Side-chain substitutions at the interface between an antibody Fv and a HicA family toxin

A surface rich in lysine and arginine poses a particular chemical problem. Its charged groups are costly to remove from water, yet they sit on flexible hydrocarbon stems, here interspersed with acidic and nonpolar residues. The site in this study belonged to a HicA family toxin of a type II toxin-antitoxin system from Bacteroidota, and the binder was an antibody Fv. All structures and binding effects were computed and would need experimental confirmation.

Target sequence: MFKYTKHSLKKIEALLEAQGYKVRYEKGSFQSGYCIVENRKIAVINRFFDTEGRINTLLEILGTIEVDETQFEDPKQLKFYRDLQRMGAPEDSTEEEPTEETAEP

Starting design: VH: EVQLVESGGGLVQPGGSLRLSCAASGYTFTDSAINWVRQAPGKGLEWVGWIYPGSGRTTYAADFKRRFTFSLDTSKSTAYLQMNSLRAEDTAVYYCAKEPPVSEILLGGLDVWGQGTLVTVSS VL: DIQMTQSPSSLSASVGDRVTITCSASQDIDDRLNWYQQKPGKAPKVLIYFATSLQSGVPSRFSGSGSGTDFTLTISSLQPEDFATYYCQQDYYDPMTFGQGTKVEIK

In silico complex, binder last:
């Protein structure tokens, strides 16, 4: 199942990057916690969000942009995207995250 | 005209304290982070940390975290650097420099610098 | 902490020369690399941000390239006012870190 970890955050960032978006974390107050510069394909997220906040924000962005699945060249990445679409947004969990992000460098 | 002006530098003995000021003008003070950067004589640039007046949040480089404190007076558009337990190696020109306004998301770097203020820590 | 290593530490050049300065980051910093110019007794001045974006008012003979870990500042035709020290700086991770500087001197 999907977990709110730094590993998951990196995978979601990669989905946006595969669509040609640059993900940036900047100081500032955005009304929705982010803004999108569509003509430059830049998604700007509040730098002060923690891992869960960043993940939820990126999932919202992913749901608002036009996604071209042919841009997901890695089959594992395409599967991950489709799994996210079928499960909907993850709910906030009261369980602790794993103590560290250790699976991949 | 956007300006940053440092003041408060001078001669201080080891173990002493000094407060530097960074007076900002010509822009909305709460829209841009203020960074402190120092340069020892004949040496390169060293980042001390930043304060974001929009939220009051701060970050410090590890070497300064215990001895240096940032603060603000928003009514005067002024940032402060309180330096305590000063050592000879803290002798440097201290700059304040601002980031672009947070609303200018396509801009970057430290776009405006003050002239610097010299701090000399010597017996 | 990200270490930023500039090369060379100094160079001598003549007016009109093409000058390149490199900057290597110890970790991937994407495009969060800035270049500054500093003249003696003066504050630094930003030239390039986001690796390649030219600051307003900076002459077009200055350009930046690179992403990831390896970055280059190029001065296409060196002018008398370009004799200075140049610093790279990353702002991807806190603490922000500077390269050690590259002094460009008259040959």
């Amino acid at each position: 199942m999907f977990k709110y970890t730094k590993h998951s955050l990196k995978k979601i960032e990669a989905l946006l990057e595969a669509q040609g978006y640059k993900v940036r974390y900047e100081k500032g107050s955005f009304q929705s916690g982010y803004c999108i510069v569509e003509n430059r394909k830049i998604a700007v997220i509040n730098r002060f969000f923690d891992t869960e906040g960043r993940i939820n924000t990126l999932l919202e962005i992913l749901g608002t942009i036009e996604v071209d699945e042919t841009q997901f060249e890695d089959p594992k990445q395409l599967k991950f995207y489709r799994d996210l679409q079928r499960m909907g947004a993850p709910e906030d969990s009261t369980e602790e995250e794993p103590t560290e992000e250790t699976a991949e460098p | 005209e956007v300006q940053l002006v440092e003041s408060g530098g001078g001669l201080v003995q080891p173990g002493g304290s000094l407060r530097l000021s960074c007076a900002a003008s010509g822009y909305t003070f709460t829209d841009s982070a203020i960074n402190w950067v120092r340069q020892a004589p004949g040496k390169g640039l060293e980042w001390v940390g930043w304060i974001y007046p929009g939220s009051g949040r701060t970050t410090y480089a590890a070497d300064f975290k215990r001895r240096f404190t940032f603060s603000l007076d928003t009514s005067k558009s002024t940032a402060y650097l309180q330096m305590n337990s000063l050592r000879a190696e803290d002798t440097a020109v201290y700059y304040c420099a601002k980031e672009p306004p947070v609303s200018e998301i396509l801009l970057g770097g430290l776009d405006v610098w003050g002239q610097g203020t010299l701090v000399t820590v010597s017996s | 902490d990200i270490q930023m290593t500039q090369s060379p530490s100094s160079l001598s050049a003549s007016v009109g020369d093409r000058v390149t300065i490199t900057c290597s980051a110890s970790q991937d910093i994407d495009d969060r690399l800035n270049w500054y110019q500093q003249k003696p007794g003066k504050a630094p001045k930003v030239l390039i941000y986001f690796a390649t974006s030219l600051q307003s008012g900076v002459p077009s003979r200055f350009s930046g390239s690179g992403s990831g870990t390896d970055f280059t500042l190029t001065i296409s035709s060196l002018q008398p006012e370009d004799f200075a020290t140049y610093y790279c700086q990353q702002d991807y991770y806190d603490p922000m870190t500077f390269g050690q500087g590259t002094k460009v001197e008259i040959k």

Binder residues carry the prefix H: (heavy chain) or L: (light chain), and target residues carry none. Numbering is sequential along each chain, following no antibody scheme.

In the starting model, the heavy chain lay against Lys27, Gly28, Val37, Val44 and Phe48, while the light chain formed salt bridges with Lys22, Arg24, Glu26 and Arg47. Each step modified the best design so far, the incumbent, and was compared with it.

Step 1. H:Asp111 to Asn and L:Met96 to His replaced residues in CDR-H3 and CDR-L3 that had no steady contact with the target. Predicted affinity improved, and the variant became the incumbent. H:Asn111 still made no lasting contact, while L:His96 grazed Arg47. So light a touch hardly explained the gain, which could not be assigned to either substitution alone.

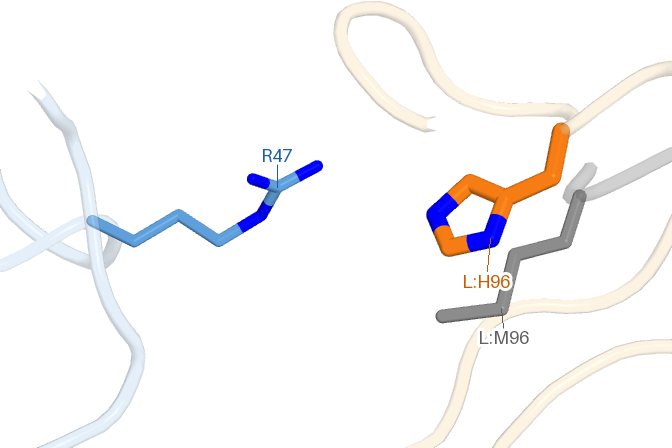
L:Met96 to His beside Arg47, with the old side chain in gray, the new one in orange and the target in blue. Dashes in these pictures mark polar contacts in a single prediction; only those that persist from model to model count as bonds in the text.

Step 2. H:Trp50 to Asn exchanged a CDR-H2 indole that rested on Lys27 and Phe48 for a small amide. In silico, affinity declined sharply relative to the incumbent, which was retained. The variant could not be placed reliably on the target. The broad ring had probably covered both the lysine stem and the phenyl group, a nonpolar surface that asparagine was too short and polar to match.

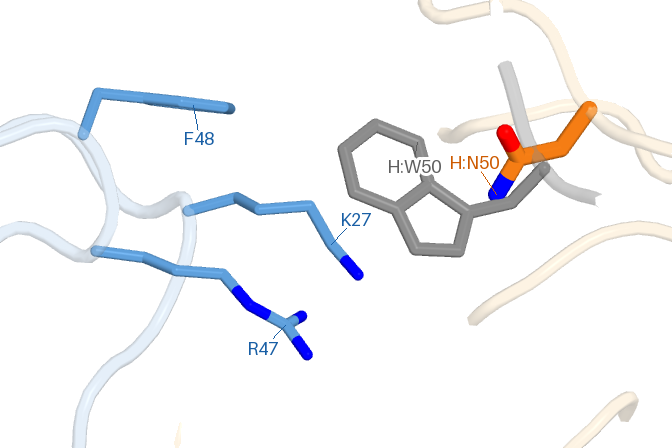
H:Trp50 to Asn, with target residues Lys27, Arg47 and Phe48.

Step 3. H:Ser55 to Thr added a methyl group to a CDR-H2 residue that only brushed Phe48. The computed verdict for binding was essentially no change, and serine was kept. Threonine made no steady contact, while elsewhere L:Tyr93 settled against Ala103. The touch on Phe48 seemed to have contributed little.

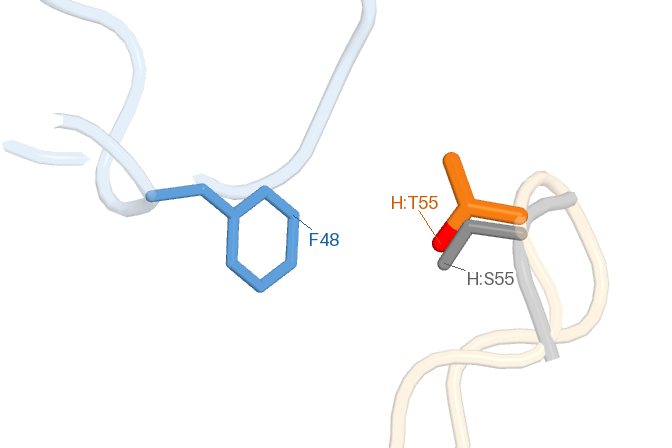
H:Ser55 to Thr near Phe48 of the target.

Step 4. H:Ser55 to Ile, at the edge of Phe48, accompanied L:Asp31 to Tyr, which replaced a CDR-L1 carboxylate salt-bridged to Lys22 and Arg24. The modelled interaction lost much of its strength against the incumbent, and neither substitution was kept. No dependable binding geometry emerged. Loss of the charge pairing was the likelier cause, although a bulkier residue at H:55 might have contributed.

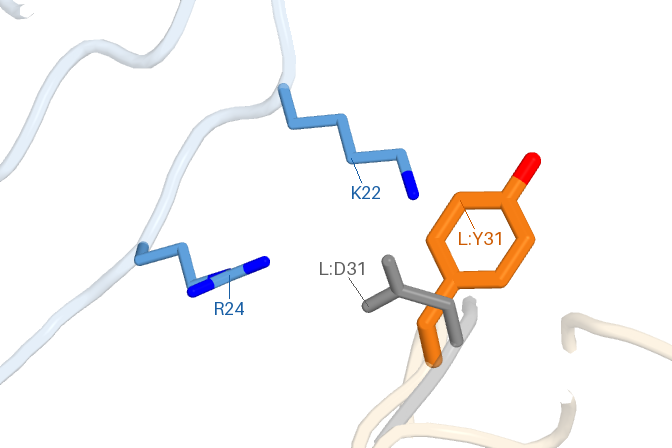
L:Asp31 to Tyr, with target residues Lys22 and Arg24.

Step 5. L:Asp31 to Gln put a neutral amide in place of the partner of Lys22 and Arg24, and L:Tyr92 to Trp enlarged a CDR-L3 ring lying against the target's terminal Pro105. With both, the Fv was predicted to rank far below the incumbent as a binder, and it was set aside. Its placement was uncertain. Glutamine can form hydrogen bonds but not salt bridges, which again suggested a need for charge at L:31, though the tryptophan was not tested separately.

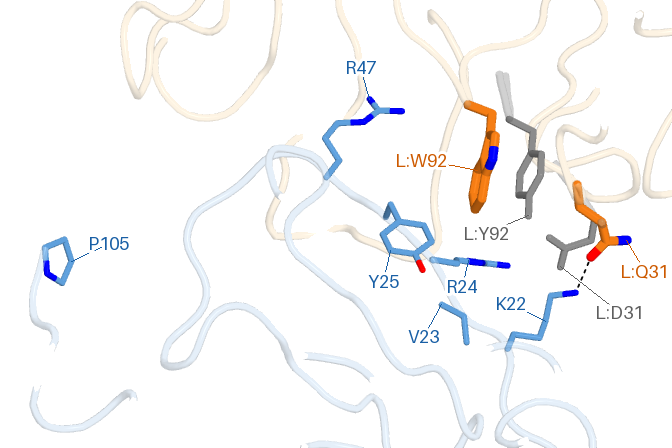
L:Tyr92 to Trp and L:Asp31 to Gln, with target residues including Lys22, Arg24, Arg47 and Pro105.

Step 6. H:Trp50 to Leu and H:Ser55 to Pro altered the ring covering Lys27 and Phe48 and the serine bordering Phe48. Predicted affinity worsened greatly, and the incumbent stood. No reliable complex was obtained. Read alongside step 2, this suggested that hydrophobicity could not replace a large, flat ring, but proline might also have distorted CDR-H2.

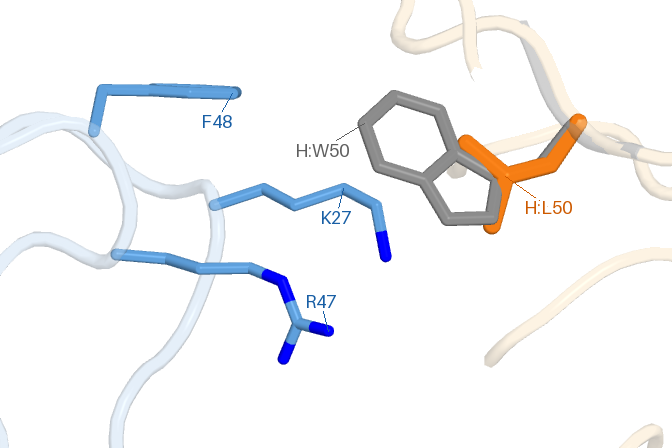
H:Trp50 to Leu, superimposed on the earlier design's pose, with Lys27, Arg47 and Phe48.

Step 7. L:Asp31 to Lys reversed the charge facing Lys22 and Arg24, while L:Asp91 to Glu lengthened an acid in slight contact with Arg47. In silico, affinity fell far below that of the incumbent, and the pair was dropped. The new contacts could not be established. Repulsion from the two basic residues was plausible, and all three replacements of L:Asp31 had accompanied large losses, though each came with a second substitution.

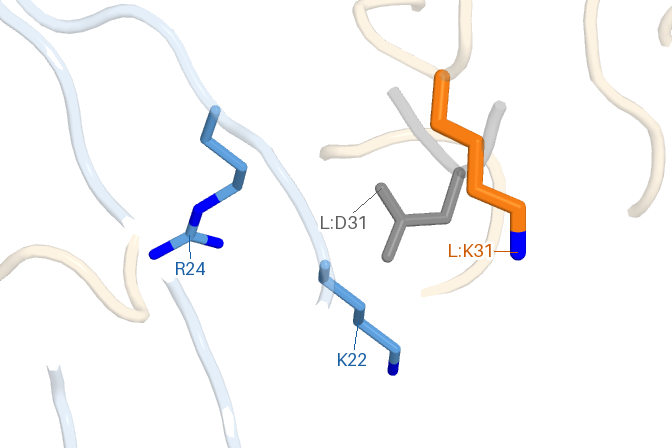
L:Asp31 to Lys, with target residues Lys22 and Arg24.

Step 8. H:Trp50 to Asp replaced the ring on Lys27 and Phe48, and L:Arg32 to Val replaced a CDR-L1 residue that paired with Glu26 while lying near the like-charged Arg47. The computed verdict for binding was severe impairment, so the incumbent remained. The Fv found no well-defined position. Losing the tryptophan could have sufficed, as in step 2, and offering an acid to Lys27 evidently did not rescue this variant.

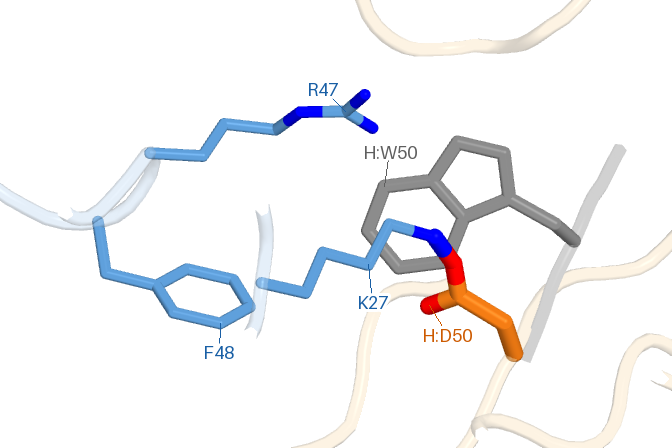
H:Trp50 to Asp, with target residues Lys27, Arg47 and Phe48.

Step 9. H:Glu99 to Asn and L:Asp91 to Gln neutralized two acids, the first salt-bridged to Lys27 from CDR-H3 and the second just reaching Arg47. The modelled interaction was much weaker than the incumbent's, and both acids were retained. No trustworthy arrangement was found. Lys27, flanked by heavy-chain residues, may have needed the glutamate as its countercharge, although the two effects were not separated.

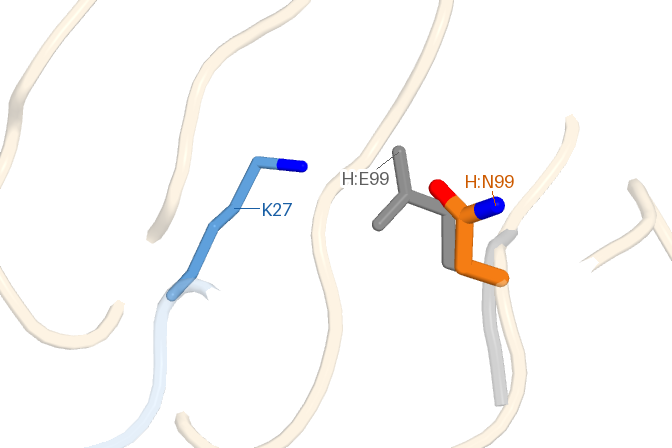
H:Glu99 to Asn, superimposed on the earlier design's pose, with Lys27.

Step 10. L:Asp30 to Thr removed an acid that paired with Lys22 but also lay close to Glu17, and L:Tyr93 to Trp enlarged a ring resting on Glu104 and Pro105. With these, the Fv was predicted to rank above the incumbent as a binder, and it took that place. L:Thr30 made no steady contact, and L:Trp93 lightly touched Lys6 and Arg47. L:Asp91 gained a backbone hydrogen bond to Arg47. In CDR-H3, H:Val102 left Lys27 and Gly28, H:Ile105 left Val37, and both met Glu26. Relief of repulsion from Glu17, or this wider repacking, may have outweighed the lost salt bridge.

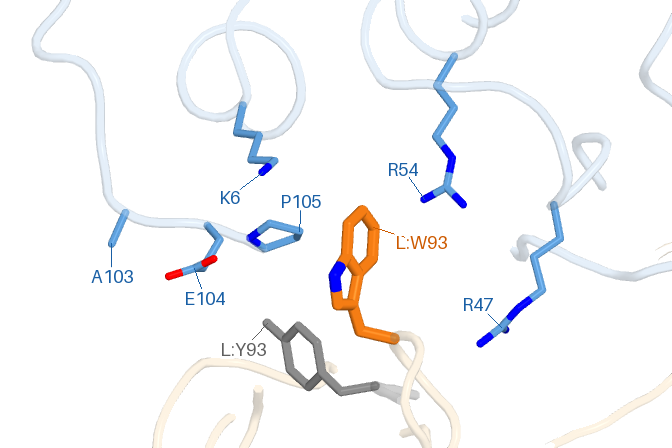
L:Tyr93 to Trp, with target residues including Lys6, Arg47, Glu104 and Pro105.

Step 11. H:Leu106 to Phe enlarged a CDR-H3 residue that skimmed Arg40 and Ile42, and L:Asp91 to Ile changed the residue with the new backbone hydrogen bond to Arg47. Predicted affinity worsened markedly, and neither was carried forward. The binding geometry was unresolved. A branched, nonpolar residue might have disturbed CDR-L3, or the rigid phenyl ring might have fitted poorly beside Arg40.

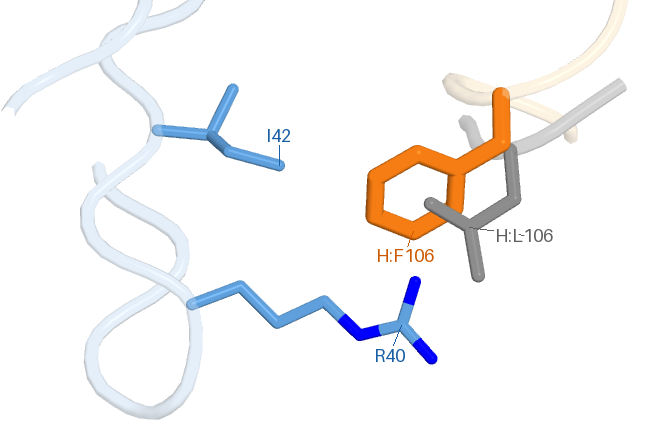
H:Leu106 to Phe, with target residues Arg40 and Ile42.

Step 12. L:Arg32 to His shortened a residue that bridged to Glu26 and hydrogen-bonded to the backbone of Tyr25, while L:Trp93 to Tyr restored the original ring where tryptophan had brushed Lys6 and Arg47. In silico, affinity declined steeply relative to the incumbent, which stayed in place. No contacts could be assigned with confidence. Histidine, shorter and mostly neutral, probably could not reproduce the arginine's bonds, although the reversion might have shared in the loss.

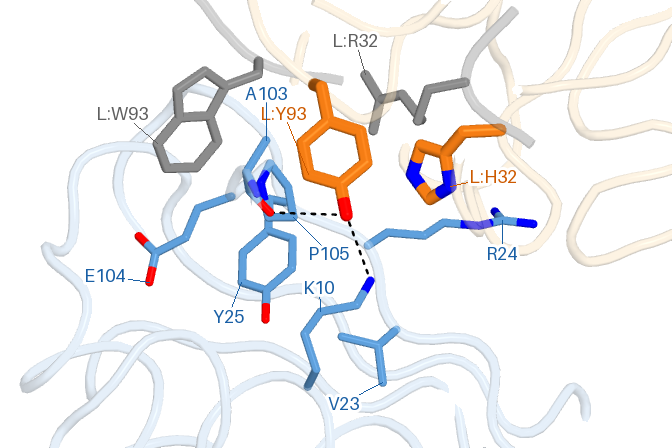
L:Trp93 to Tyr and L:Arg32 to His, with target residues including Lys10, Arg24, Tyr25 and Glu104.

Step 13. H:Leu107 to Asp introduced an acid at a position without steady target contact, and L:Asp94 to Asn neutralized a CDR-L3 residue salt-bridged to Arg47. The computed verdict for binding was strong impairment, and the variant was discarded. It adopted no convincing orientation. Because asparagine nearly preserves the shape of aspartate, the missing charge was a reasonable explanation, but the new acid could also have unsettled CDR-H3.

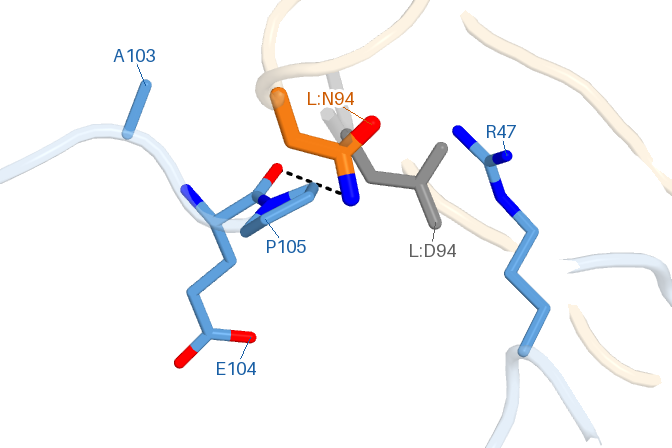
L:Asp94 to Asn, with target residues Arg47, Ala103, Glu104 and Pro105.

Step 14. H:Leu106 to Asp and L:Arg32 to Glu placed acids where leucine had grazed Arg40 and Ile42 and where arginine had engaged Tyr25 and Glu26. The modelled interaction lost a great deal of strength, leaving the incumbent unchanged. The complex was poorly defined. Although the site was basic overall, a glutamate at L:32 would have faced Glu26, suggesting that local pairing mattered more than net charge. The loss of leucine's nonpolar surface was another possible cost.

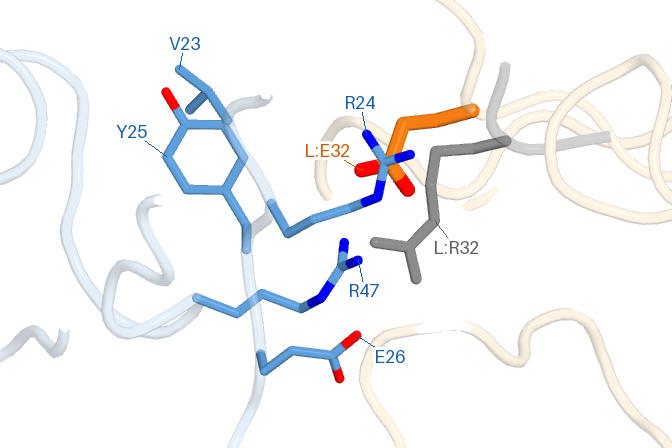
L:Arg32 to Glu, with target residues including Tyr25, Glu26 and Arg47.

Step 15. L:Tyr92 to Asp changed a residue with a backbone hydrogen bond to Arg47, and L:Trp93 to Tyr reduced the ring bordering Lys6 and Arg47. With both, the Fv was predicted to rank about level with the incumbent as a binder and did not replace it. L:Asp92 made only glancing contact with Arg47, as did L:Tyr93 with Lys10 and Arg47. Unless opposing effects cancelled, neither replaced side chain was essential, which pointed toward L:Arg32 as the more important loss in step 12.

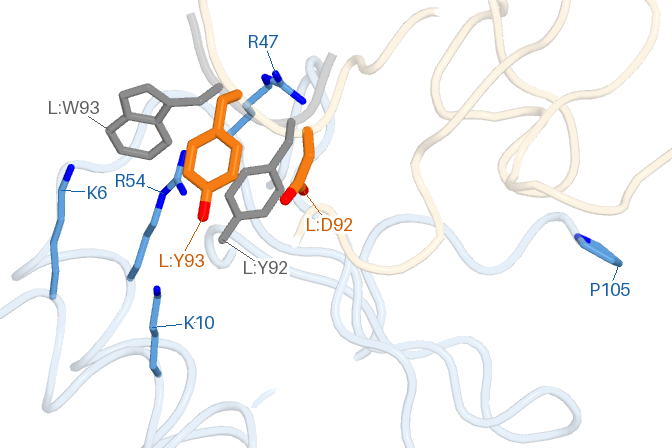
L:Tyr92 to Asp and L:Trp93 to Tyr, with target residues including Lys6, Lys10 and Arg47.

Step 16. L:Tyr92 to Ile and L:Asp94 to Tyr altered two partners of Arg47, which held it by a backbone hydrogen bond and a salt bridge, respectively. Predicted affinity worsened substantially, and the incumbent was kept. The variant's position on the target was indeterminate. Since L:92 had accepted aspartate, whereas both variants lacking L:Asp94 fared badly, the broken salt bridge was the more probable cause.

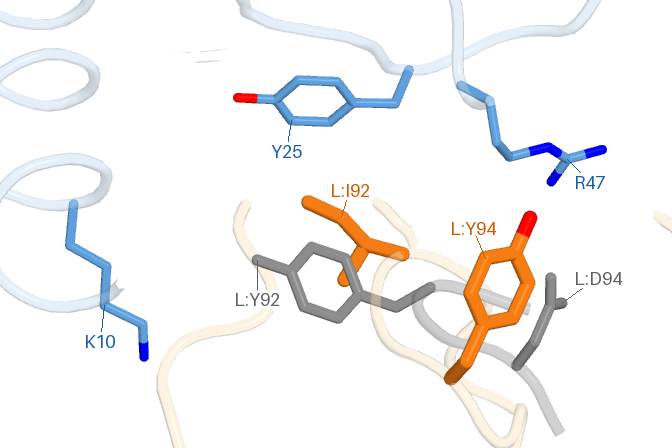
L:Tyr92 to Ile and L:Asp94 to Tyr, with target residues Lys10, Tyr25 and Arg47.

Step 17. H:Ala33 to Ile enlarged a CDR-H1 residue lying against Lys27, and H:Tyr52 to Val removed a CDR-H2 ring that contacted Lys27 and Phe48. In silico, affinity dropped far below that of the incumbent, and both substitutions were rejected. No credible binding mode was obtained. Isoleucine may have crowded the lysine, and valine may have left it and Phe48 partly uncovered.

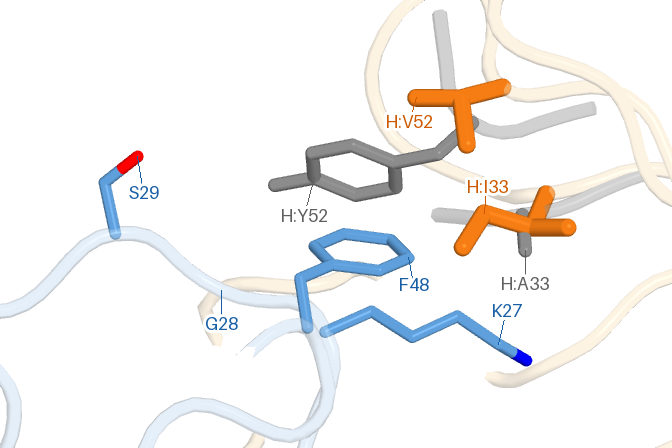
H:Tyr52 to Val and H:Ala33 to Ile, with target residues Lys27, Gly28, Ser29 and Phe48.

Step 18. L:Pro95 to Val replaced a CDR-L3 residue with no persistent target contact. The computed verdict for binding was a large improvement, and the variant became the incumbent. Valine made no steady contact either, but H:Val102 gained packing against Gly28 and Phe30, and L:Asp91 lost its backbone hydrogen bond to Arg47. Releasing proline's constraint on the backbone may have let neighboring loops settle differently, although the contacts alone did not explain the size of the gain.

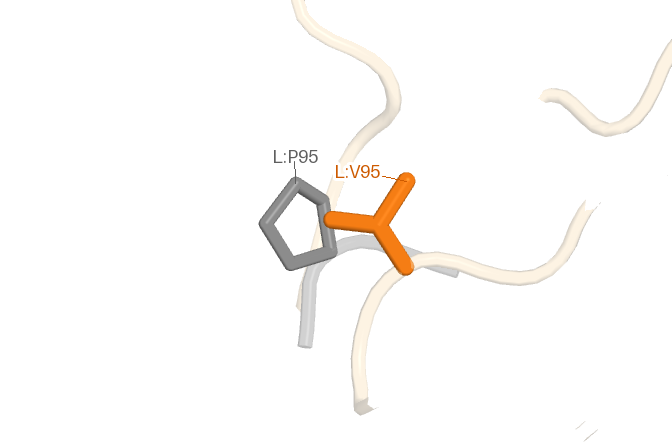
L:Pro95 to Val, with no target residue near enough to be drawn.

The design from step 18 was the best overall. It carried H:Asp111 to Asn, L:Asp30 to Thr, L:Tyr93 to Trp, L:Pro95 to Val and L:Met96 to His. Its predicted binding was far better than that of the starting design, and its interface was modelled with moderate confidence.

Final design: VH: EVQLVESGGGLVQPGGSLRLSCAASGYTFTDSAINWVRQAPGKGLEWVGWIYPGSGRTTYAADFKRRFTFSLDTSKSTAYLQMNSLRAEDTAVYYCAKEPPVSEILLGGLNVWGQGTLVTVSS VL: DIQMTQSPSSLSASVGDRVTITCSASQDITDRLNWYQQKPGKAPKVLIYFATSLQSGVPSRFSGSGSGTDFTLTISSLQPEDFATYYCQQDYWDVHTFGQGTKVEIK

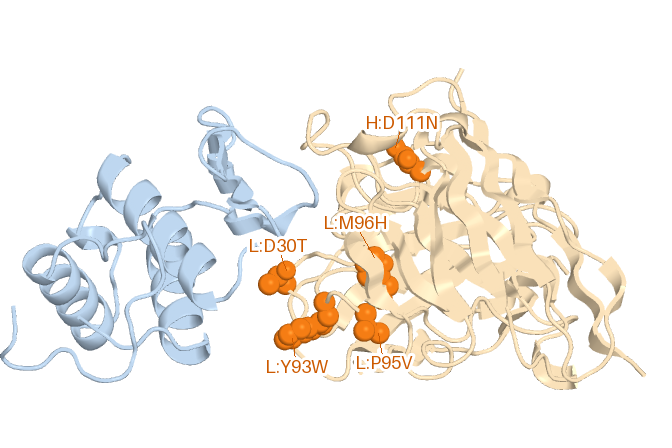
The final complex, with the target in pale blue, the binder in pale orange and the side chains that differ from the start as orange spheres.

Taken together, the predictions favored an aromatic cover over Lys27 and Phe48, supplied by H:Trp50 and H:Tyr52, with the small H:Ala33 and the acidic H:Glu99 at the lysine and H:Arg57 against the phenyl ring. They also favored charges matched locally: aspartate at L:31 for Lys22 and Arg24, arginine at L:32 for Glu26, and aspartate at L:94 for Arg47. Of these preferences, only that for H:Trp50 was isolated by a single substitution. Nonpolar packing completed the modelled interface, with H:Val102 on Glu26, Gly28 and Phe30, H:Ile105 on Glu26 and Val44, H:Leu106 on Arg40, and L:Phe50 on Arg24.

The predictions disfavored shrinking the aromatic cover, neutralizing or reversing those matched charges, and adding acids merely because the site was basic. Replacements of L:Asp91 and H:Leu106 also accompanied losses, always in paired substitutions. The favored binder kept its central contacts and varied the residues around them, most clearly by taking valine in place of proline at L:95.